Redesigning a nanobody against a helix-turn-helix protein

Our target was a helix-turn-helix domain protein from Rhodomicrobium.

Here is its sequence: MPDKSLSSETSPAEPPKRKRALPVLAKKRAPDSQPEREIFARNLRKSRIDAGLSQRELAAVTGIAQAHISELENAMHNVCIDTMVKLAQAMRKPLFQMFQP

And here is the starting nanobody, numbered sequentially rather than by an antibody scheme: EVQLLESGGGLVQPGGSLRLSCAASGRTSSIAFMAWFRQAPGKERELVSEILFGKRTKYADSVKGRFTISRDNSKNTLYLQMNSLKPEDTAVYYCNAEEVLFIGSIHYWGQGTLVTVSS

Folding the sequences together gives this model.
């Protein structure tokens, strides 16, 4: 059945991919994405921006690779609780606030 | 490892100004927060001000509007501009740097610099 969450538009932050290869893999996120992962990702991005930090600056103070922070902000990867705590602490946020809808 | 060296303390009359400096050396790239704490005679050490990566600042209510924290990341130096000083500001002022870990934090401390506000 069609996925209505793909409502008519390509992602604004991700232009259409003109690939010669496997469009199926390029079009889908991980099939078992969870709401908590998406909530954390949104709050991570918002908290970082509110703190005035670039992804590179957050990477520098946490030791987490900038590419990994980008993946977490796009809900593209699992995140362990230790990493969540470190990110929240670097922004002076209690962890529970990272899960507020 | 991070080493912190404070300077700029001294004796000043009420209403005067001082500027404290804290030079940081060593492995400073992982420092998320730098801060000034103070400890008055007979009192517990208290947070005066902190700064996140040279950007977001926080102040104790007792010093808001009188003190300004800043950090020069290129020099790894933390500053505290103290204006309109009061006798209640008399304390040893400590520089602090905080490195965030997976669990908790590591705090690095300077030896402190004495500020005395007295006529």
């Amino acid at each position: 059945m069609p996925d209505k969450s793909l409502s008519s538009e390509t992602s604004p932050a991700e232009p259409p991919k003109r690939k010669r290869a496997l469009p199926v893999l390029a079009k889908k996120r991980a099939p078992d994405s969870q709401p908590e992962r998406e909530i954390f990702a949104r709050n991570l991005r918002k908290s970082r921006i509110d703190a005035g930090l670039s992804q590179r600056e957050l990477a520098a103070v946490t030791g987490i690779a900038q590419a990994h922070i980008s993946e977490l902000e796009n809900a593209m990867h699992n995140v362990c609780i230790d990493t969540m705590v470190k990110l929240a602490q670097a922004m002076r946020k209690p962890l529970f606030q990272m899960f507020q809808p | 490892e991070v080493q912190l060296l404070e300077s700029g303390g001294g004796l000043v009359q009420p209403g005067g100004s001082l500027r404290l400096s804290c030079a940081a050396s060593g492995r400073t790239s992982s420092i998320a927060f730098m801060a000034w704490f103070r400890q008055a005679p007979g009192k517990e050490r208290e947070l005066v001000s902190e700064i996140l990566f040279g950007k977001r600042t926080k102040y104790a209510d007792s010093v808001k509007g009188r003190f300004t924290i800043s950090r020069d990341n290129s020099k790894n130096t933390l500053y505290l501009q103290m204006n309109s000083l009061k006798p209640e500001d008399t304390a040893v002022y400590y520089c602090n740097a905080e490195e965030v870990l997976f669990i908790g934090s590591i705090h690095y401390w300077g030896q402190g610099t004495l500020v005395t506000v007295s006529s």

All the structures and effects on binding came from computational prediction, and none from a laboratory test.

Let's begin with S30->R, in the binder's CDR1. Swapped into the starting design, our initial baseline, this change did little to predicted binding. Serine had only grazed the target's A60 and V61. Arginine also reached G63, but its contacts were just as faint, which may be why the extra length bought nothing. The baseline kept S30.

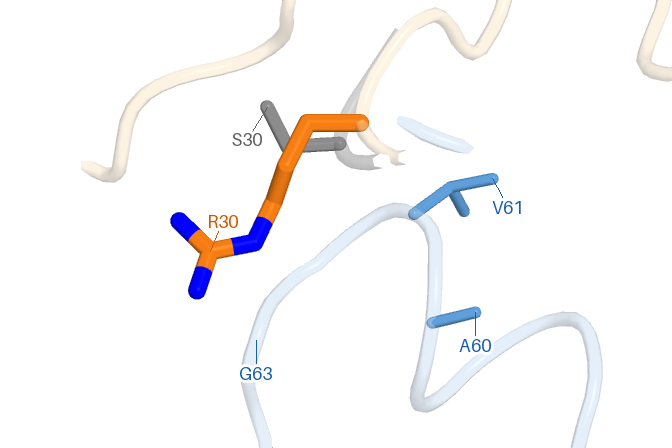
S30->R beside target A60, V61 and G63, with the old side chain in gray, the new one in orange and the target's residues in blue. These views use one predicted model apiece and draw its polar contacts as dashes; only those that persist from model to model count as bonds in the text.

The predicted affinity of the G104->S variant, in CDR3, came out behind the baseline. Glycine had just brushed the target's Q89, and with serine the binder could not be placed reliably. So light a contact hardly explains the loss, though the loop may have needed glycine's flexibility. G104 stayed.

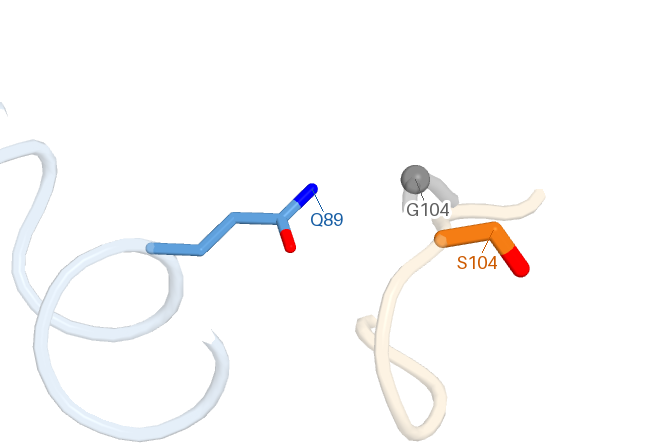
G104->S, shown with the target's Q89.

For F53->T, in CDR2, the affinity prediction was essentially flat. Phenylalanine had rested against the target's L53, E57 and V61. With threonine, the binder took a different pose, in which this residue still met L53 and V61, left E57 and hydrogen-bonded to the backbone of target A90. A large ring was apparently dispensable here, but the change was not carried forward.

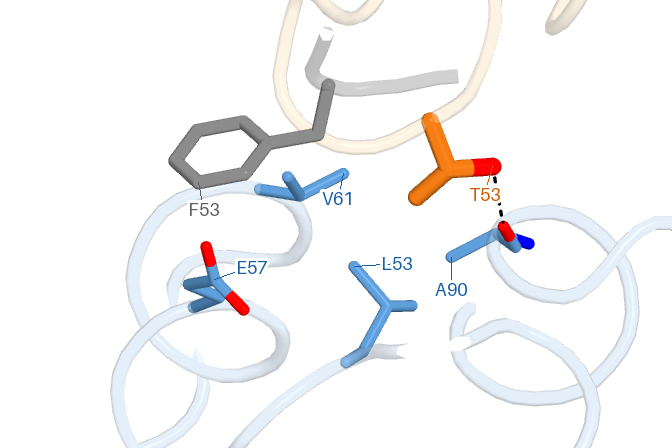
F53->T among target residues L53, E57, V61 and A90.

The effect of K55->G on modelled binding was negative. This CDR2 lysine had made a hydrogen bond to the backbone of target G52 and a salt bridge to target E57. The glycine variant gave no trustworthy pose. Removing the side chain, loosening the loop, or both could have been responsible, and K55 was retained.

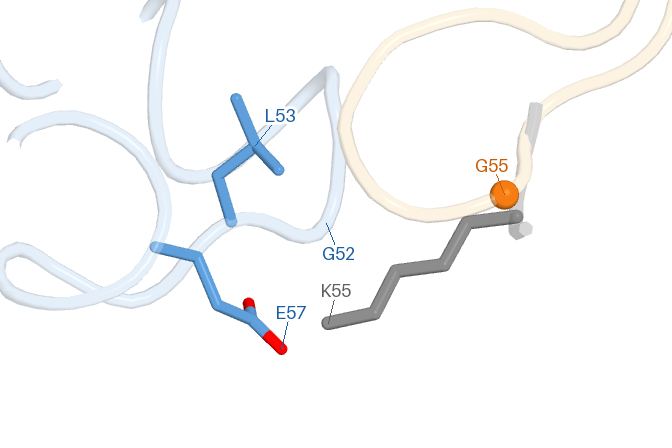
K55->G near target G52, L53 and E57, with the variant laid onto the earlier design's pose.

Introduced together into the baseline, F33->Y in CDR1 and S105->T in CDR3 impaired predicted binding. F33 had lain against the target's A90 and R92, whereas S105 had only skimmed Q89. The variant's placement was uncertain, so we can't follow either new side chain or divide the blame between them. Neither was kept.

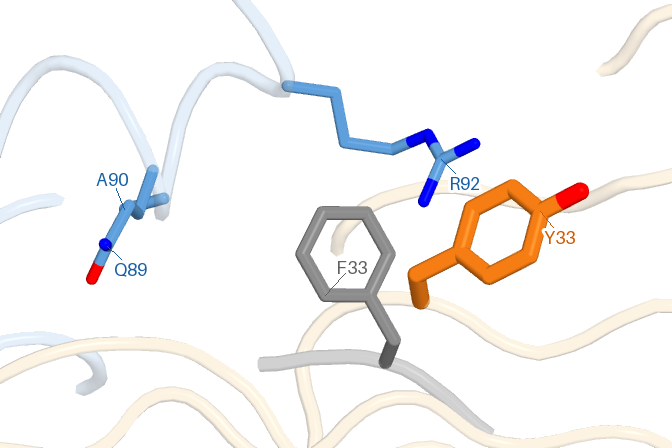
F33->Y, shown with target Q89, A90 and R92.

When F33->Y was paired with S30->R, the computed affinity fell behind the baseline. Again no dependable pose emerged to show what became of the ring's contacts with target A90 and R92. Since S30->R alone had been neutral, suspicion fell on tyrosine's added hydroxyl, although this pair did not isolate it. The baseline stood.

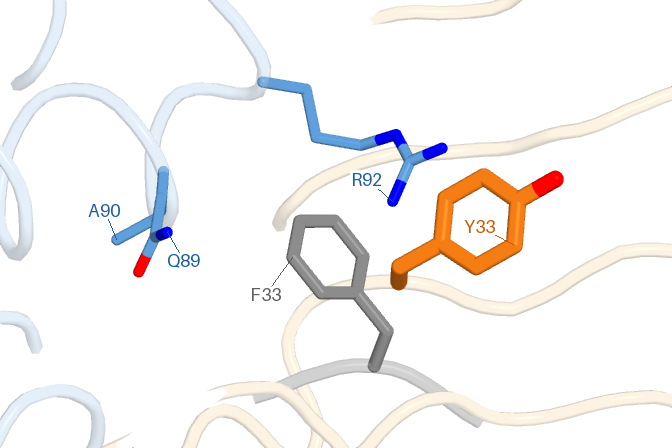
The F33->Y change from this pair, beside target Q89, A90 and R92.

With F33->S alone, the affinity prediction pointed down, and the binder had no clear position on the target. Serine is small and polar, so it probably could not replace the broad nonpolar face that phenylalanine had offered to target A90 and R92. F33 remained.

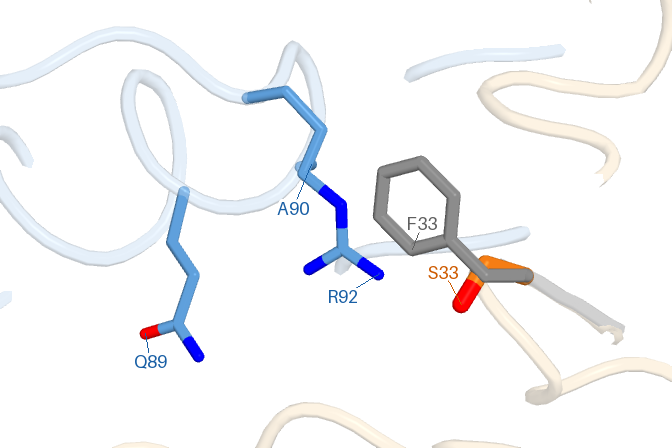
F33->S near target Q89, A90 and R92, with the variant overlaid on the earlier pose.

The effect of L52->N, in CDR2, on predicted binding was strongly positive. Leucine had leaned on the target's L53, whereas asparagine made a hydrogen bond to the backbone of target A51. Nearby, the binder's R56 gained contact with target G52. There were losses too: binder F53 left target L53, binder K55 gave up its salt bridge to E57, and binder F102 moved off K86.

Why might that trade have paid? The target's A51 sits where a helix gives way to a loop, and such places often expose backbone groups that a short amide can satisfy. This variant became the baseline.

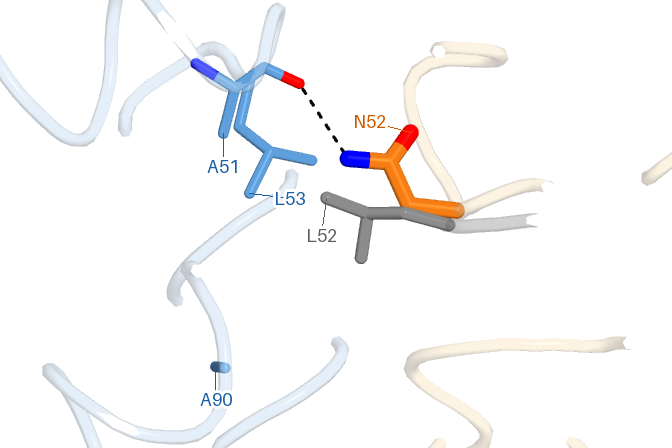
L52->N among target residues A51, L53 and A90.

Placed in that new baseline, E98->Q in CDR3 weakened predicted binding. Glutamate had formed a salt bridge with the target's R92, and glutamine kept a hydrogen bond to the same residue. Because the two side chains are nearly the same size, the comparison suggests that the negative charge itself mattered. E98 was kept.

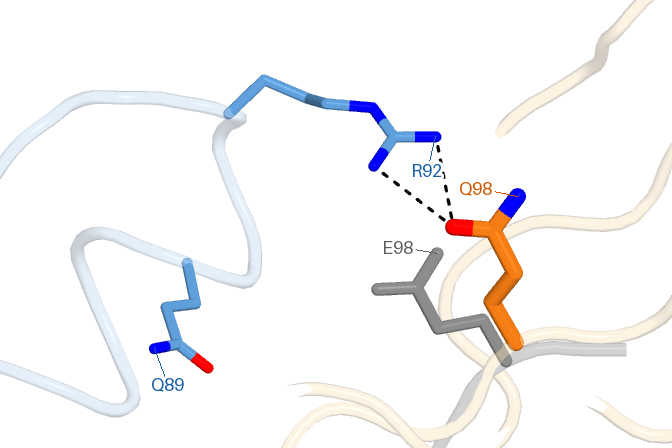
E98->Q, shown with target Q89 and R92.

The modelled affinity of a variant combining S30->R and F53->V came out ahead of the baseline. Where serine had grazed target A60 and V61, arginine now settled against V61 and G63, despite lying near the positive charge of target K86. Valine preserved phenylalanine's contacts with target E57 and V61 using less bulk.

Recall that S30->R had been neutral in the starting design. It may have benefited from the smaller residue at 53 or from N52, or valine may have helped in its own right. We can't separate these possibilities, and both changes entered the baseline.

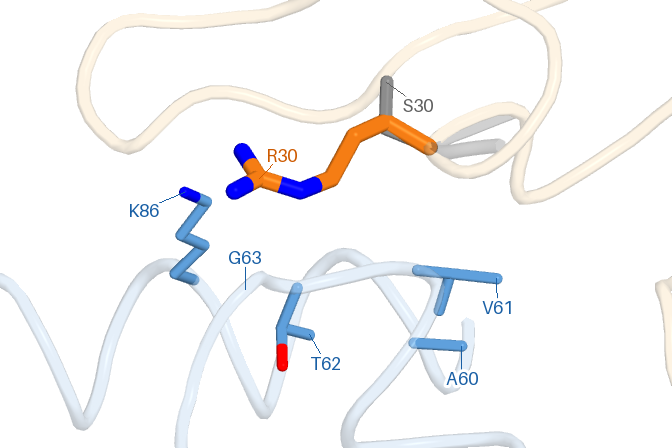
S30->R beside target A60, V61, T62, G63 and K86.

For F33->R together with F102->Y, the affinity prediction dropped sharply. In the baseline, F33 had covered target A90 and R92, and F102 in CDR3 had rested on target D82. The variant could not be positioned with confidence. An arginine facing R92 would plausibly be repelled, but the tyrosine may also have contributed. Both were discarded.

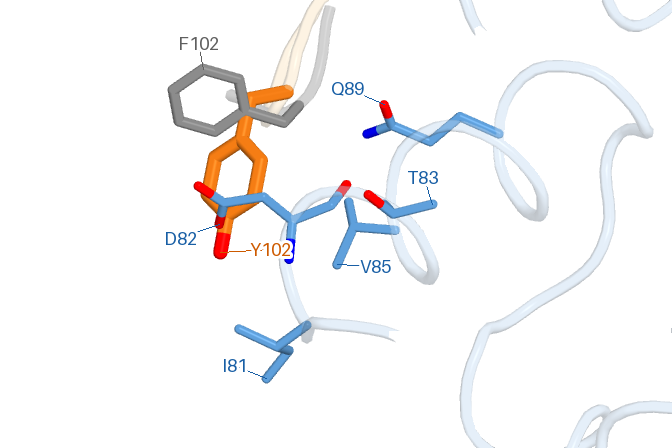
F102->Y near target I81, D82, T83, V85 and Q89, with the variant laid onto the earlier pose.

The effect of F33->Y by itself on computed binding was negative. Tyrosine stayed against target R92 and exchanged the packing on A90 for a hydrogen bond to its backbone, while the binder's R56 lost contact with target G52. Notice that a new hydrogen bond did not guarantee a gain. Accommodating the hydroxyl may have cost more in fit than it returned, and the baseline kept phenylalanine.

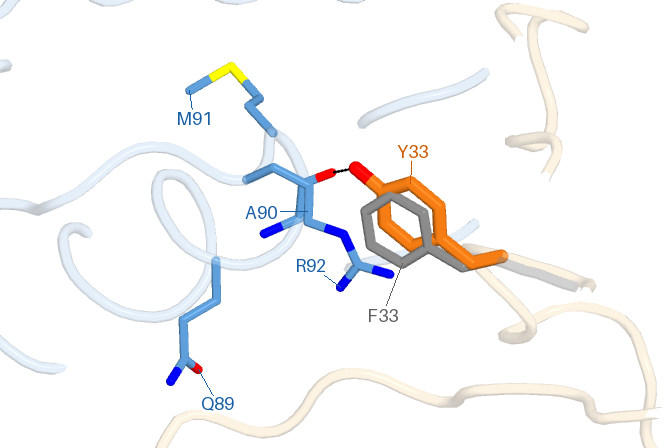
F33->Y among target residues Q89, A90, M91 and R92.

Swapped in together, F33->W and N52->R severely impaired predicted binding. The binder adopted another pose, with tryptophan touching target R92 but no longer A90. Position 52 lost its hydrogen bond to target A51, and its new arginine lay against R92, positive beside positive. Bulk, repulsion and the lost bond were all plausible causes, and neither change survived.

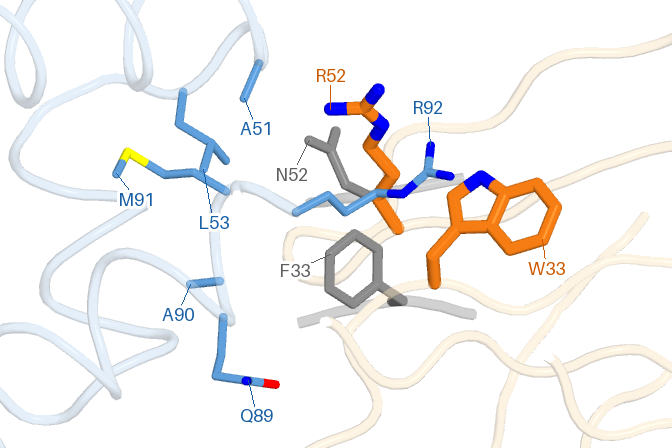
N52->R and F33->W with target A51, L53, Q89, A90, M91 and R92.

The expected affinity of the variant carrying R30->L and N52->M came out far behind the baseline. Leucine only brushed target A60 and V61, where arginine had nestled against V61 and G63. Methionine touched target R92 instead of bonding to the A51 backbone, and the binder's V100 lost contact with target A90. These hydrophobic replacements seemed to fit poorly, though their separate costs are unknown. R30 and N52 stayed.

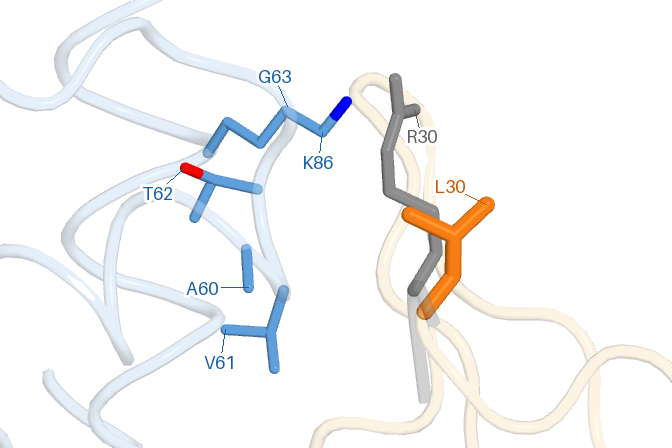
R30->L beside target A60, V61, T62, G63 and K86.

With E50->R, in CDR2, the affinity prediction went steeply down. Glutamate had joined the binder's E98 in forming salt bridges to target R92, and the variant yielded no reliable pose. The likely reading is that reversing the charge turned attraction into repulsion while adding bulk. The baseline was unchanged.

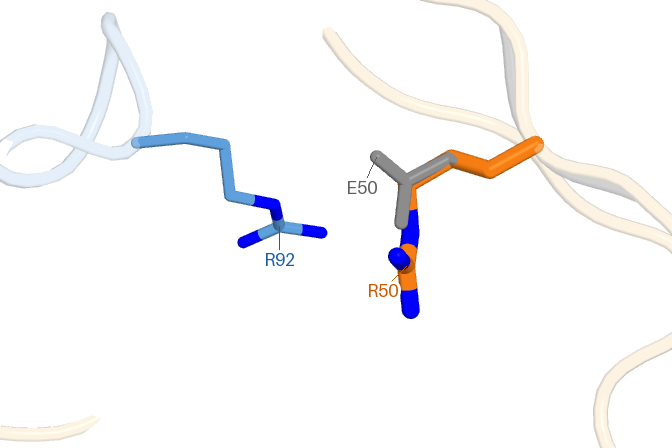
E50->R and target R92, with the variant overlaid on the earlier pose.

The effect of L101->E, in CDR3, on predicted binding was positive. Leucine had made glancing contact with target K86 and Q89, and glutamate merely skimmed K86, so its own contacts explain little. The gains appeared at the binder's R30, which acquired a hydrogen bond to the backbone of target V61 and packing against T62. Perhaps a negative charge near K86 eased that lysine's repulsion of R30, although no salt bridge appeared. This variant became the baseline.

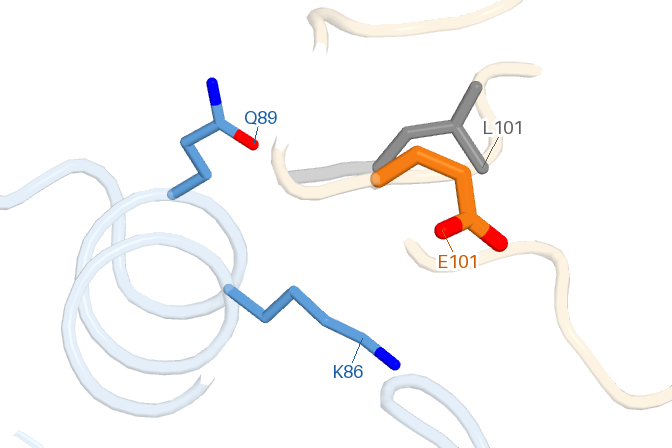
L101->E, shown with target K86 and Q89.

Brought into that baseline, F33->W and E98->F greatly weakened modelled binding. Tryptophan stayed on target R92 and hydrogen-bonded to the A90 backbone, while phenylalanine at 98 lay against target Q89, with the salt bridge to R92 gone. The binder's V100 gained contact with target K86, but R30 lost its backbone hydrogen bonds to V61 and T62 and its contact with G63. Given the E98->Q result, losing the charge probably accounted for part of the damage. Neither change was adopted.

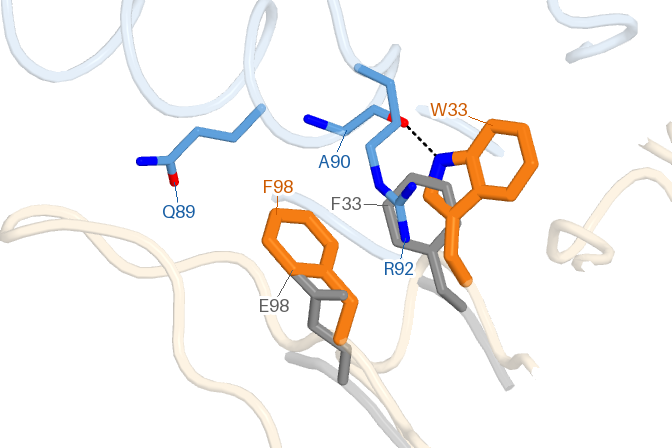
F33->W and E98->F beside target Q89, A90 and R92.

Set against the baseline, the predicted affinity of the variant with F33->R alone came out far behind. Phenylalanine had rested on target A90 and R92, and with arginine the binder's placement became uncertain. Giving up the ring while bringing a positive charge toward R92 was the likely cause. This change was thus enough for a large loss without F102->Y, and the baseline kept F33.

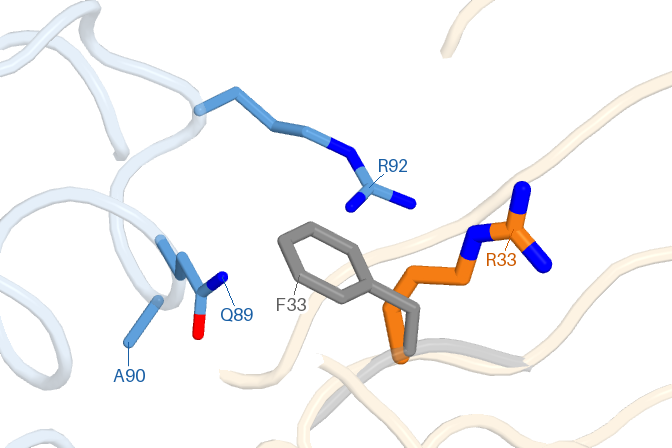
F33->R near target Q89, A90 and R92, with the variant laid onto the earlier design's pose.

For E50->S combined with N52->L, the affinity prediction fell sharply from the baseline. Serine made no consistent contact in place of the salt bridge to target R92. Leucine, in an altered pose, met target V61 and A90 rather than bonding to the A51 backbone. Losing both polar anchors may have let the binder shift, and this pair was also dropped.

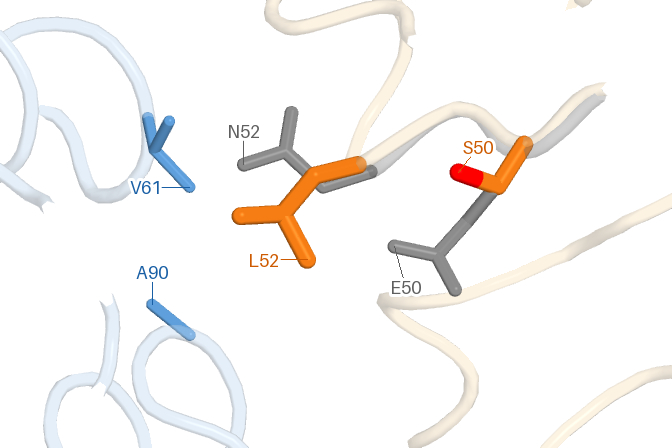
N52->L and E50->S with target V61 and A90, the old binder laid onto the new pose.

The best design overall therefore carried S30->R, L52->N, F53->V and L101->E. It was predicted to bind far better than the starting nanobody, and its interface was modelled with confidence.

Here is its sequence: EVQLLESGGGLVQPGGSLRLSCAASGRTSRIAFMAWFRQAPGKERELVSEINVGKRTKYADSVKGRFTISRDNSKNTLYLQMNSLKPEDTAVYYCNAEEVEFIGSIHYWGQGTLVTVSS

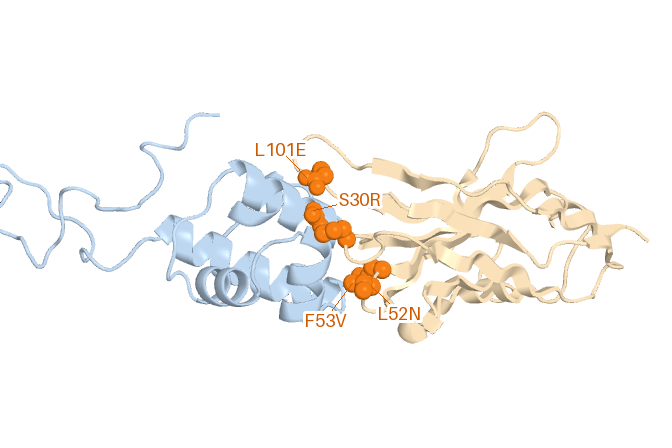
The whole final complex, with the target in pale blue, the binder in pale orange and the side chains that differ from the start as orange spheres.

So what did this target want from a binder? Around the target's R92, the predictions favored negative charges at binder positions 50 and 98, each forming a salt bridge, and a phenylalanine at 33 lying against both R92 and A90. At the target's D50 to G52 stretch, they favored a short amide at binder position 52 to bond with the A51 backbone. The binder's R56, which was never varied, bonded to the D50 backbone and rested on A51 and G52.

Along the target's E57 to G63 stretch, the preferred combination was a compact valine at binder position 53 with an arginine at 30 reaching the backbone of V61 and T62, while binder A32 also touched V61. In CDR3, the hydrophobic V100 and F102 covered the target helix from D82 to A90, and glutamate was favored over leucine at 101, near target K86. Glycine at 104 and lysine at 55 each did better than the one replacement tried, although K55's salt bridge later proved dispensable.

The predictions argued against bringing positive charge toward the target's R92, removing either of its acidic partners, or replacing the binder's F33, even with tyrosine. Variants with larger or hydrophobic residues in place of N52 also fared poorly. What they favored was matched charge and a plain aromatic ring at R92, flanked by polar side chains that could reach the target's exposed backbone.